Interviewer: A histidine with arginines clustered around it marks this site on SixA, a phosphohistidine phosphatase from Alphaproteobacteria. The target sequence is: MRRLLLLRHGKADRHSAGGDRQRPLTRRGMEDARRMGEYLRDANIVPGLAVASDARRAKQTLDQVLEAFPGHVTHLIENTIYLATVDHLVEILRQTPDKVATLLAVGHNPGFAELASWLAGSGEADDLALMRSKFPTAALAMLDFETDHWADVGRGGARLARFVTPGILRGEATEDPD

The starting design is a 75-residue minibinder: SEEEEFNDRISLNDALYELYLAKEAAGETGDPEKLEEELIDFFLEEQKRIGTVKTYSREEARTFVRAFLSLINND

The predicted pose of the binder on its target:
């Protein structure tokens, strides 16, 4: 089994002196990324490898997630994830070393939302519908493949094991009064 | 090549971002339809200026610009 964790970067500021690539996370984006790292730690889901886009917002998201883990997590920056197409993202997945059982990738829409929808062929109907309708900042798609090799991942080959948003982690209650 | 097309998309995105911020600072982002068409016109000229390996049609540029506006407003 191979597990892919697709994490969209946290909420980012609209302004940066250094252009789009240097836009930092907002305070909310930092908090959401930290909370997602705590979720993964508490669920005992530890990446064997983490990769992030070189955009500041993606690197900051990865840093916050990794702070939750007590041990070392091997990680690197893959600059071609920045605003990547689905086709390129699939190539990155397929080139992942097979010794990596769980891969965390931190990147951007629309590529991440499209990739998640393209890979997911099964899962709980409500989770699939939610993921396909909206992939918000700091959302996590957990995609499980029954393959022995990353080179074999493809369309509809994953089961969506979980789709988690910052709102879900905060326990959204639209009817809570007092 | 794929690398060249990737670099072109990054250059076009950076150019759109700079133009959007300039328009925002000038108070010129209040009409969504006008803003979209202005960004599309700019995109088409910018691809000629930088000499992109892929030549985007107006409809492809509209798709790109709409994705850009969605991300900048929802990132």
């Amino acid at each position: 089994m191979r597990r892919l964790l697709l994490l969209r970067h946290g909420k980012a500021d609209r302004h940066s002196a250094g252009g789009d690539r240097q836009r930092p996370l907002t305070r909310r984006g930092m908090e959401d990324a930290r909370r997602m790292g705590e979720y993964l730690r508490d669920a005992n889901i530890v990446p064997g490898l983490a990769v992030a886009s070189d955009a500041r917002r993606a690197k900051q998201t990865l840093d916050q997630v990794l702070e939750a883990f007590p041990g070392h997590v091997t990680h690197l920056i893959e600059n071609t994830i920045y605003l990547a197409t689905v086709d390129h993202l699939v190539e990155i997945l397929r080139q992942t070393p097979d010794k990596v059982a769980t891969l965390l990738a931190v990147g951007h829409n629309p590529g991440f939302a499209e990739l998640a929808s393209w890979l997911a062929g099964s899962g709980e109907a409500d989770d699939l519908a939610l993921m396909r309708s909206k992939f918000p900042t700091a959302a996590l798609a957990m995609l499980d493949f029954e393959t022995d090799h990353w080179a074999d991942v493809g369309r509809g080959g994953a089961r969506l094991a979980r789709f988690v948003t910052p709102g879900i982690l905060r326990g959204e209650a639209t009817e809570d009064p007092d | 090549s794929e690398e060249e097309e990737f670099n072109d998309r990054i250059s076009l995105n950076d150019a759109l971002y700079e133009l959007y911020l300039a328009k925002e600072a000038a108070g010129e982002t209040g009409d969504p339809e006008k803003l979209e068409e202005e960004l599309i016109d700019f995109f088409l000229e910018e691809q000629k200026r930088i000499g992109t390996v892929k030549t985007y049609s107006r409809e492809e540029a509209r798709t790109f610009v709409r994705a850009f506006l969605s991300l900048i407003n929802n990132d």

How do they meet?

Designer: Every structure and binding outcome here comes from computation rather than measurement. Binder helices 1 and 3 lie against the target, and the binder's terminal D75 sits beside that histidine, H9.

Interviewer: Is this binder improved by D75Y?

Designer: It appears not; predicted binding worsens. D75 forms salt bridges with target R8, R23 and R57 and hydrogen-bonds to H9. With tyrosine, the binder cannot be placed reliably, probably because a neutral ring cannot balance that positive cluster.

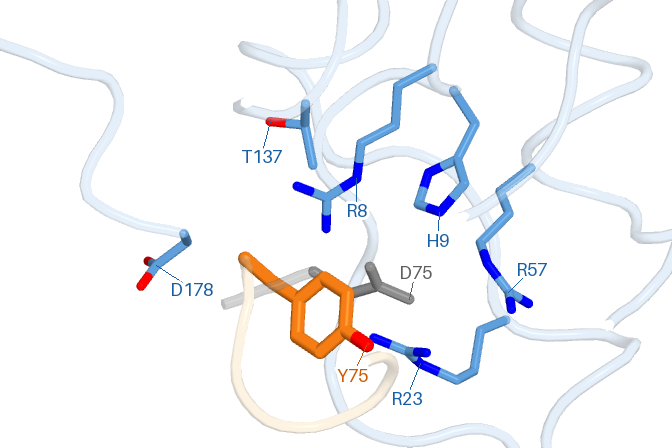
D75Y is shown with the old side chain gray, the new one orange, and target residues including R8, H9, R23 and R57 blue. In every panel, a dashed line is a polar contact in that particular model; some don't hold up in repeat predictions, and the text doesn't count them.

Interviewer: Should F6W+Y17S+E24A be considered a gain-of-binding variant?

Designer: No, it is predicted to lose binding. Along helix 1, F6 rests on target T80, Y17 hydrogen-bonds to the backbone of target R14 and S16, and E24 pairs with R14. Serine and alanine probably fall short of those partners, but the variant's placement is uncertain and no replacement can be blamed alone.

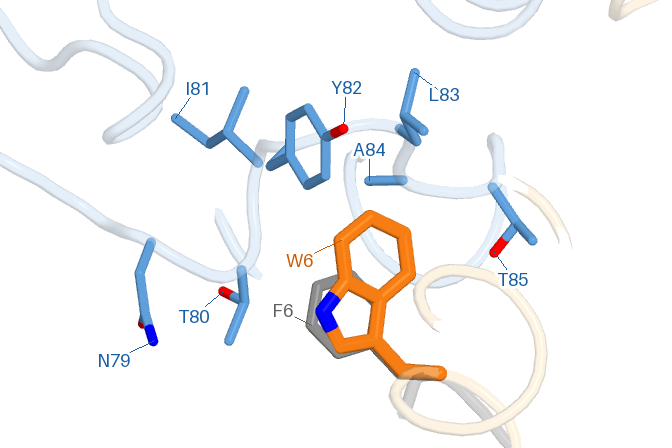
F6W is shown near target N79, T80 and Y82, with the variant laid onto the earlier pose.

Interviewer: Does L71Q strengthen the binder's hold on the target?

Designer: Yes, predicted binding is far stronger. On helix 3, leucine merely leans against target N109, whereas glutamine hydrogen-bonds to its backbone. This spot seems to suit a polar amide better than a large greasy group. Q71 is carried forward.

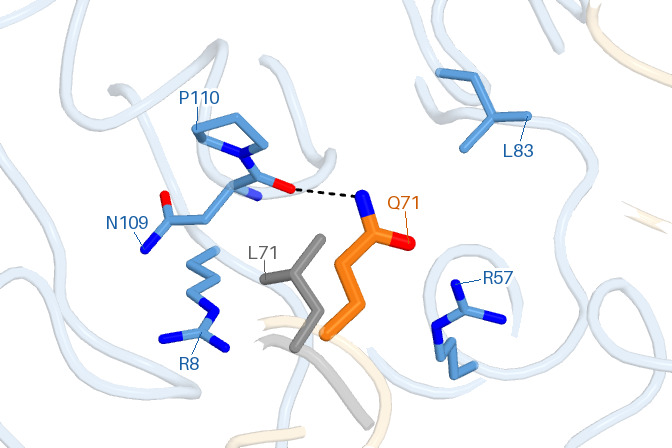
L71Q is shown with target R8, R57, N109 and P110.

Interviewer: If we introduce I72E, should we expect improvement?

Designer: No, expect a decline from the best design so far. I72 lies against target R14 and hydrogen-bonds to it through its own backbone. Glutamate might seem a natural partner for arginine, but the binder shifts pose and E72 bonds to target H75 instead.

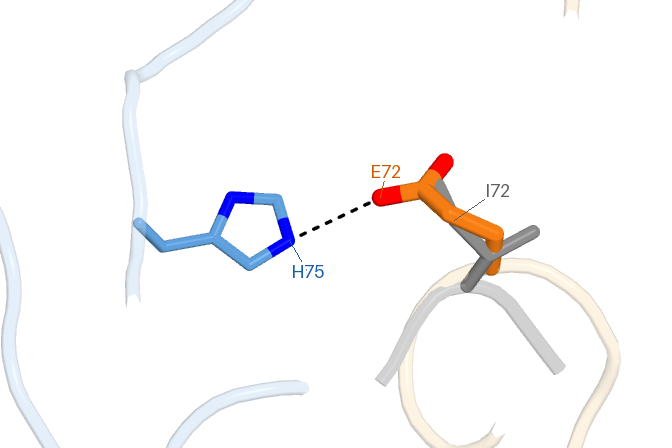
I72E is shown near target H75, with the old binder laid onto the new pose.

Interviewer: Is the binder improved by E2R?

Designer: It appears not; predicted binding hardly changes. E2, early in helix 1, sits near the like charge of target E91, and arginine turns that into a salt bridge. The contacts do not explain why this brings no benefit. E2 stays.

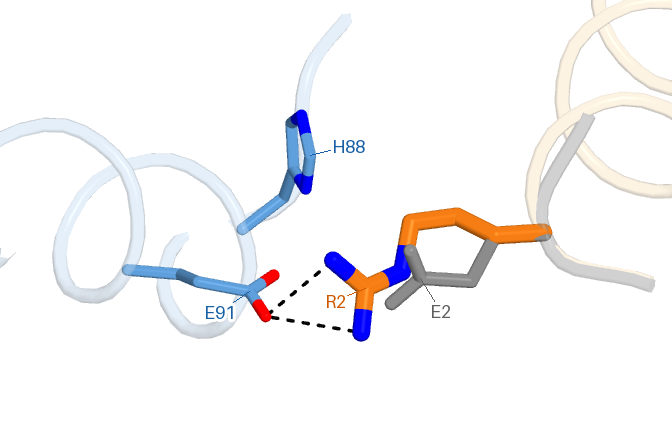
E2R is shown with target H88 and E91.

Interviewer: Does F6H+E24G+A67L count as a gain-of-binding variant?

Designer: No, the computed effect is neutral. Binder H6 keeps the contact with target T80 and trades packing on N79 for a hydrogen bond to the Y82 backbone. G24 gives up target R14 and H15, while L67 touches target P110 as alanine does. Gains and losses may cancel, and none of these replacements is kept.

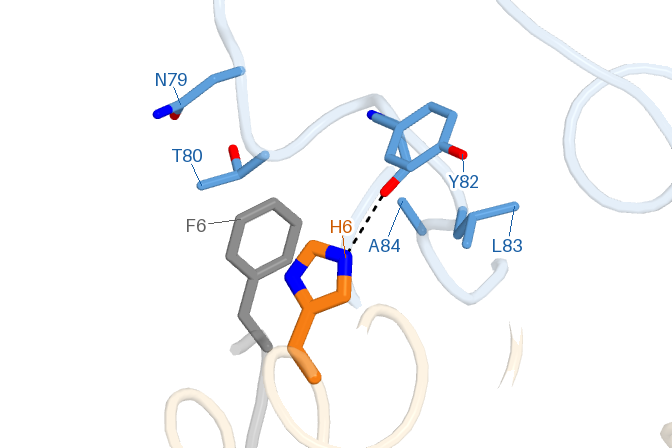
F6H is shown with target N79, T80 and Y82.

Interviewer: Does I72Y tighten the binder's hold?

Designer: No, modelled binding gets far weaker, and no dependable pose emerges. Together with the glutamate result, this suggests that isoleucine's branched, nonpolar shape fits against target R14 in a way that is hard to replace.

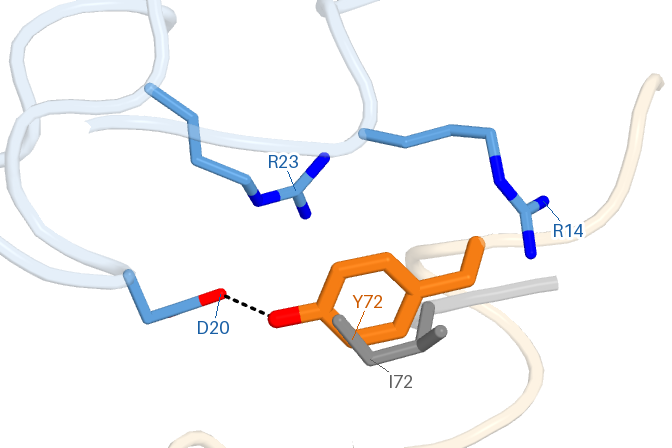
I72Y is shown with target R14, D20 and R23.

Interviewer: If we introduce N13Y, should the binder improve?

Designer: No, expect a steep decline. N13, on helix 1, hydrogen-bonds to target Y82 and touches L83. Tyrosine lies against target D20 and L83 but loses that bond. Binder Y20 gains packing on target R14, apparently too little to compensate.

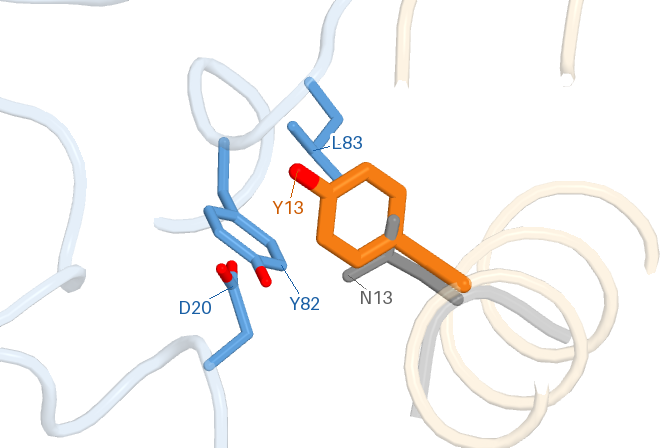
N13Y is shown with target D20, Y82 and L83.

Interviewer: Is the binder improved by N13S?

Designer: It appears not; predicted binding worsens sharply, leaving the binder's position unresolved. Serine is polar but may be too short to reach target Y82. With tyrosine also disfavored, asparagine's length probably matters alongside its hydrogen bonding.

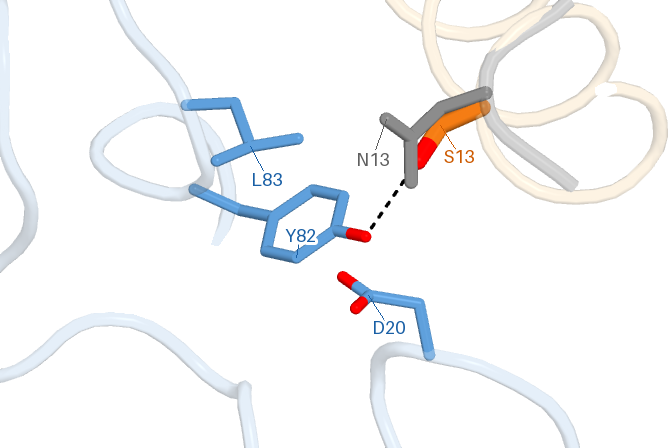
N13S is shown with target D20, Y82 and L83.

Interviewer: Should Q71F be considered a gain-of-binding variant?

Designer: No, the predicted loss is large. Phenylalanine contacts target Y82, L83, H108 and P110 but drops the bond to N109. Binder D75 gains hydrogen bonds to target R23 and H108 while losing its backbone bond to A12 and its packing on R23. Binder E24 also loses target H15. Bulk here seems to disturb the wider interface.

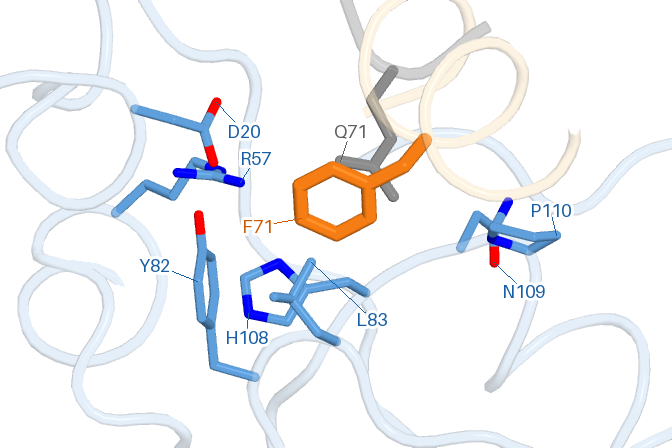
Q71F is shown with target Y82, L83, H108, N109 and P110.

Interviewer: Does I10V strengthen how the binder holds on?

Designer: Yes, it strengthens predicted binding. Both side chains sit on helix 1 against target Y82. Valine, one carbon smaller, may fit more comfortably, though the contacts show no difference to explain the gain. V10 joins Q71 in the best design so far.

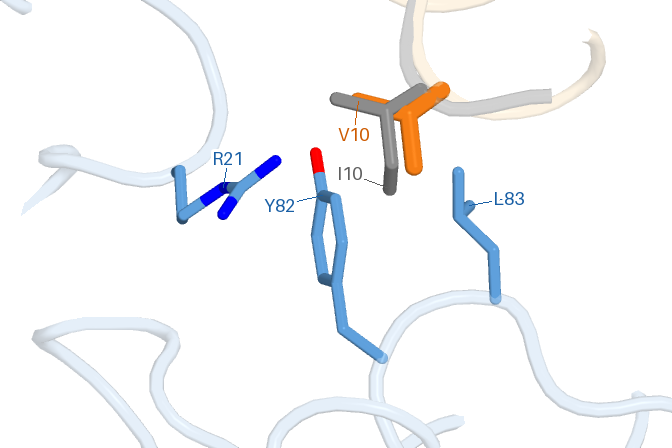
I10V is shown with target R21, Y82 and L83.

Interviewer: With E2N+E24F+D75L, should we expect improvement?

Designer: No, expect a severe decline, with no trustworthy pose. N2 removes a like charge near target E91, but F24 cannot form a salt bridge with target R14, nor L75 with the arginine cluster. Losing D75 is a plausible cause, although this variant does not isolate it.

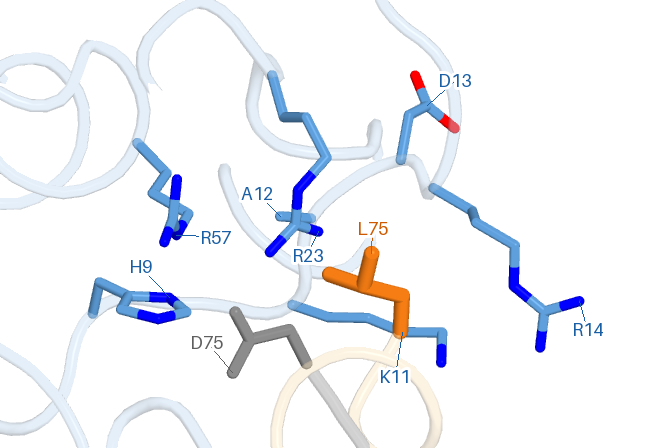
D75L is shown near target H9, R23 and R57, with the variant laid onto the earlier pose.

Interviewer: Is the binder improved by D75F alone?

Designer: It appears not; computed binding is far worse. The salt bridges and the bond to target H9 vanish, leaving F75 with only a hydrogen bond from its backbone to target R8. Binder N74 shifts from target R8 to K11 and A12. Again, the pocket seems to need a negative charge.

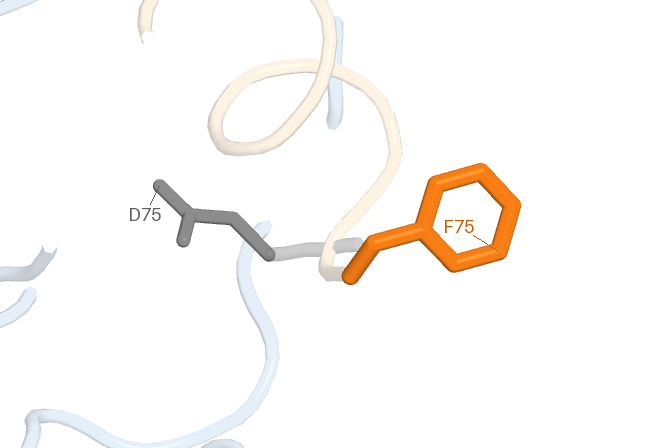
D75F is shown with the old binder laid onto the new pose.

Interviewer: Is D14T+I72V+N73S a gain-of-binding variant?

Designer: No, it is predicted to lose heavily, and its placement is unclear. Binder D14 only grazes target Y82, as N73 does target R14, while I72 has a firmer contact with R14. Shortening I72 is therefore a suspect, but the three effects cannot be separated.

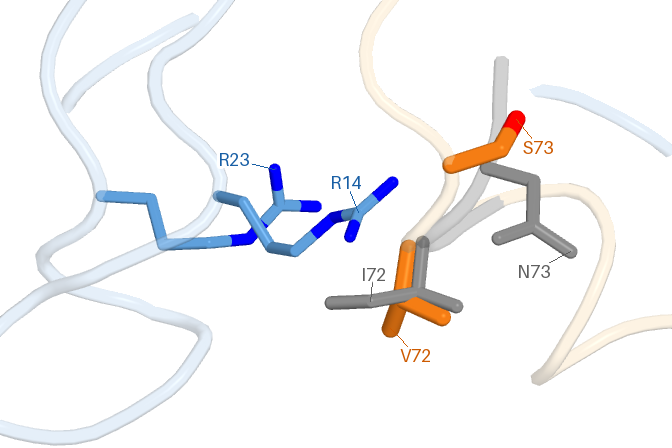
I72V+N73S is shown near target R14 and R23, with the variant laid onto the earlier pose.

Interviewer: Does N13Y strengthen the hold with V10 present?

Designer: No, predicted binding again gets far weaker. In this background N13 hydrogen-bonds to target D20 as well as Y82. Tyrosine offers only packing against D20 and L83, apparently a poor exchange for those polar contacts.

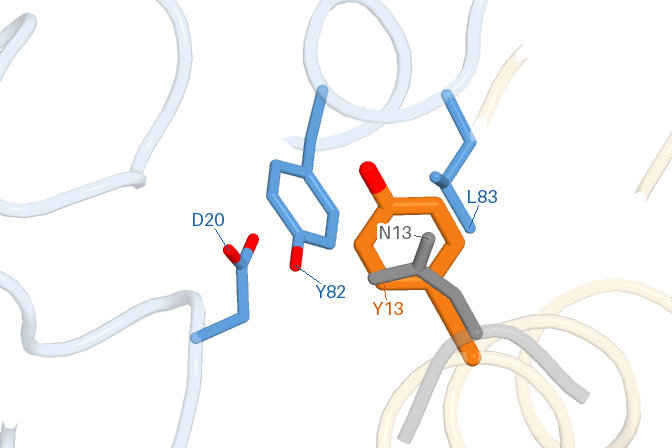
N13Y is shown beside target D20, Y82 and L83.

Interviewer: If we introduce F6Y+E24D+Q71A, should we expect the binder to improve?

Designer: Yes, improvement is expected. Y6 keeps a ring against target T80 and adds hydrogen bonds to the backbone of N79 and Y82. The shorter D24 retains target H15 but loses the salt bridge to R14, which binder Y20 now hydrogen-bonds. A71 gives up target N109 and just brushes R23, so glutamine's bond is dispensable here. Binder V10 also loses its contact with target Y82. All three replacements are kept, and none can be credited alone.

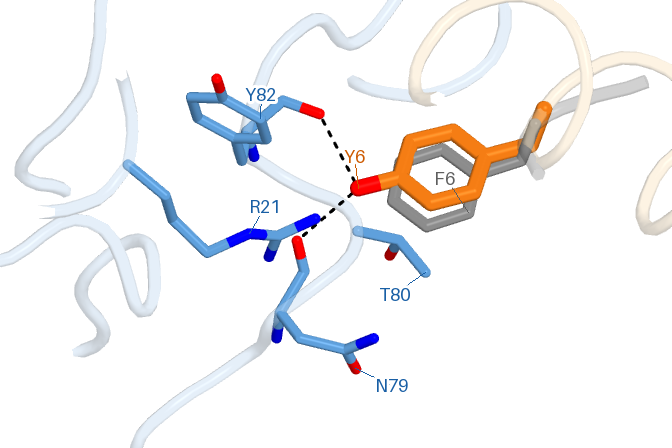
F6Y is shown with target R21, N79, T80 and Y82.

Interviewer: Which design is best overall?

Designer: The one carrying F6Y+I10V+E24D+L71A relative to the start. It is predicted to bind far better, with a confidently modelled interface: SEEEEYNDRVSLNDALYELYLAKDAAGETGDPEKLEEELIDFFLEEQKRIGTVKTYSREEARTFVRAFLSAINND

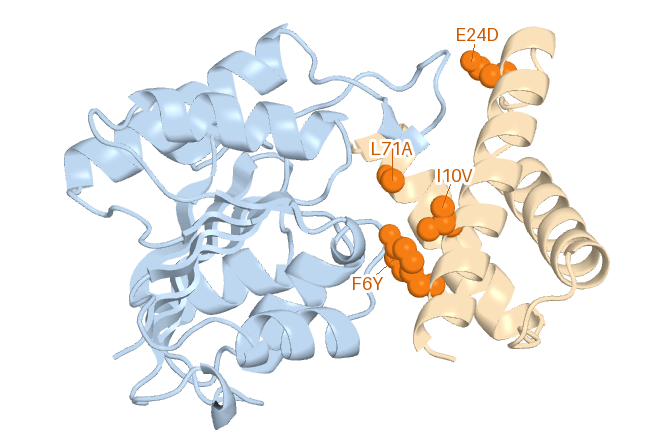
The final complex is shown with the target pale blue, the binder pale orange, and side chains that differ from the start as orange spheres.

Interviewer: What does this target want from a binder?

Designer: The predictions favor aspartate at binder position 75, facing target R8, H9, R23 and R57, asparagine at 13 for target Y82, and isoleucine at 72 against target R14. The favored design also uses tyrosines at 6, 17 and 20 to combine packing with hydrogen bonds, and an acid at 24 for target H15, though none of these is varied alone. Valine is preferred to isoleucine at 10, and position 71 seems best polar or small. The predictions argue against neutral, bulky residues at 75, large hydrophobic ones at 71, tyrosine or serine at 13, and glutamate or tyrosine at 72.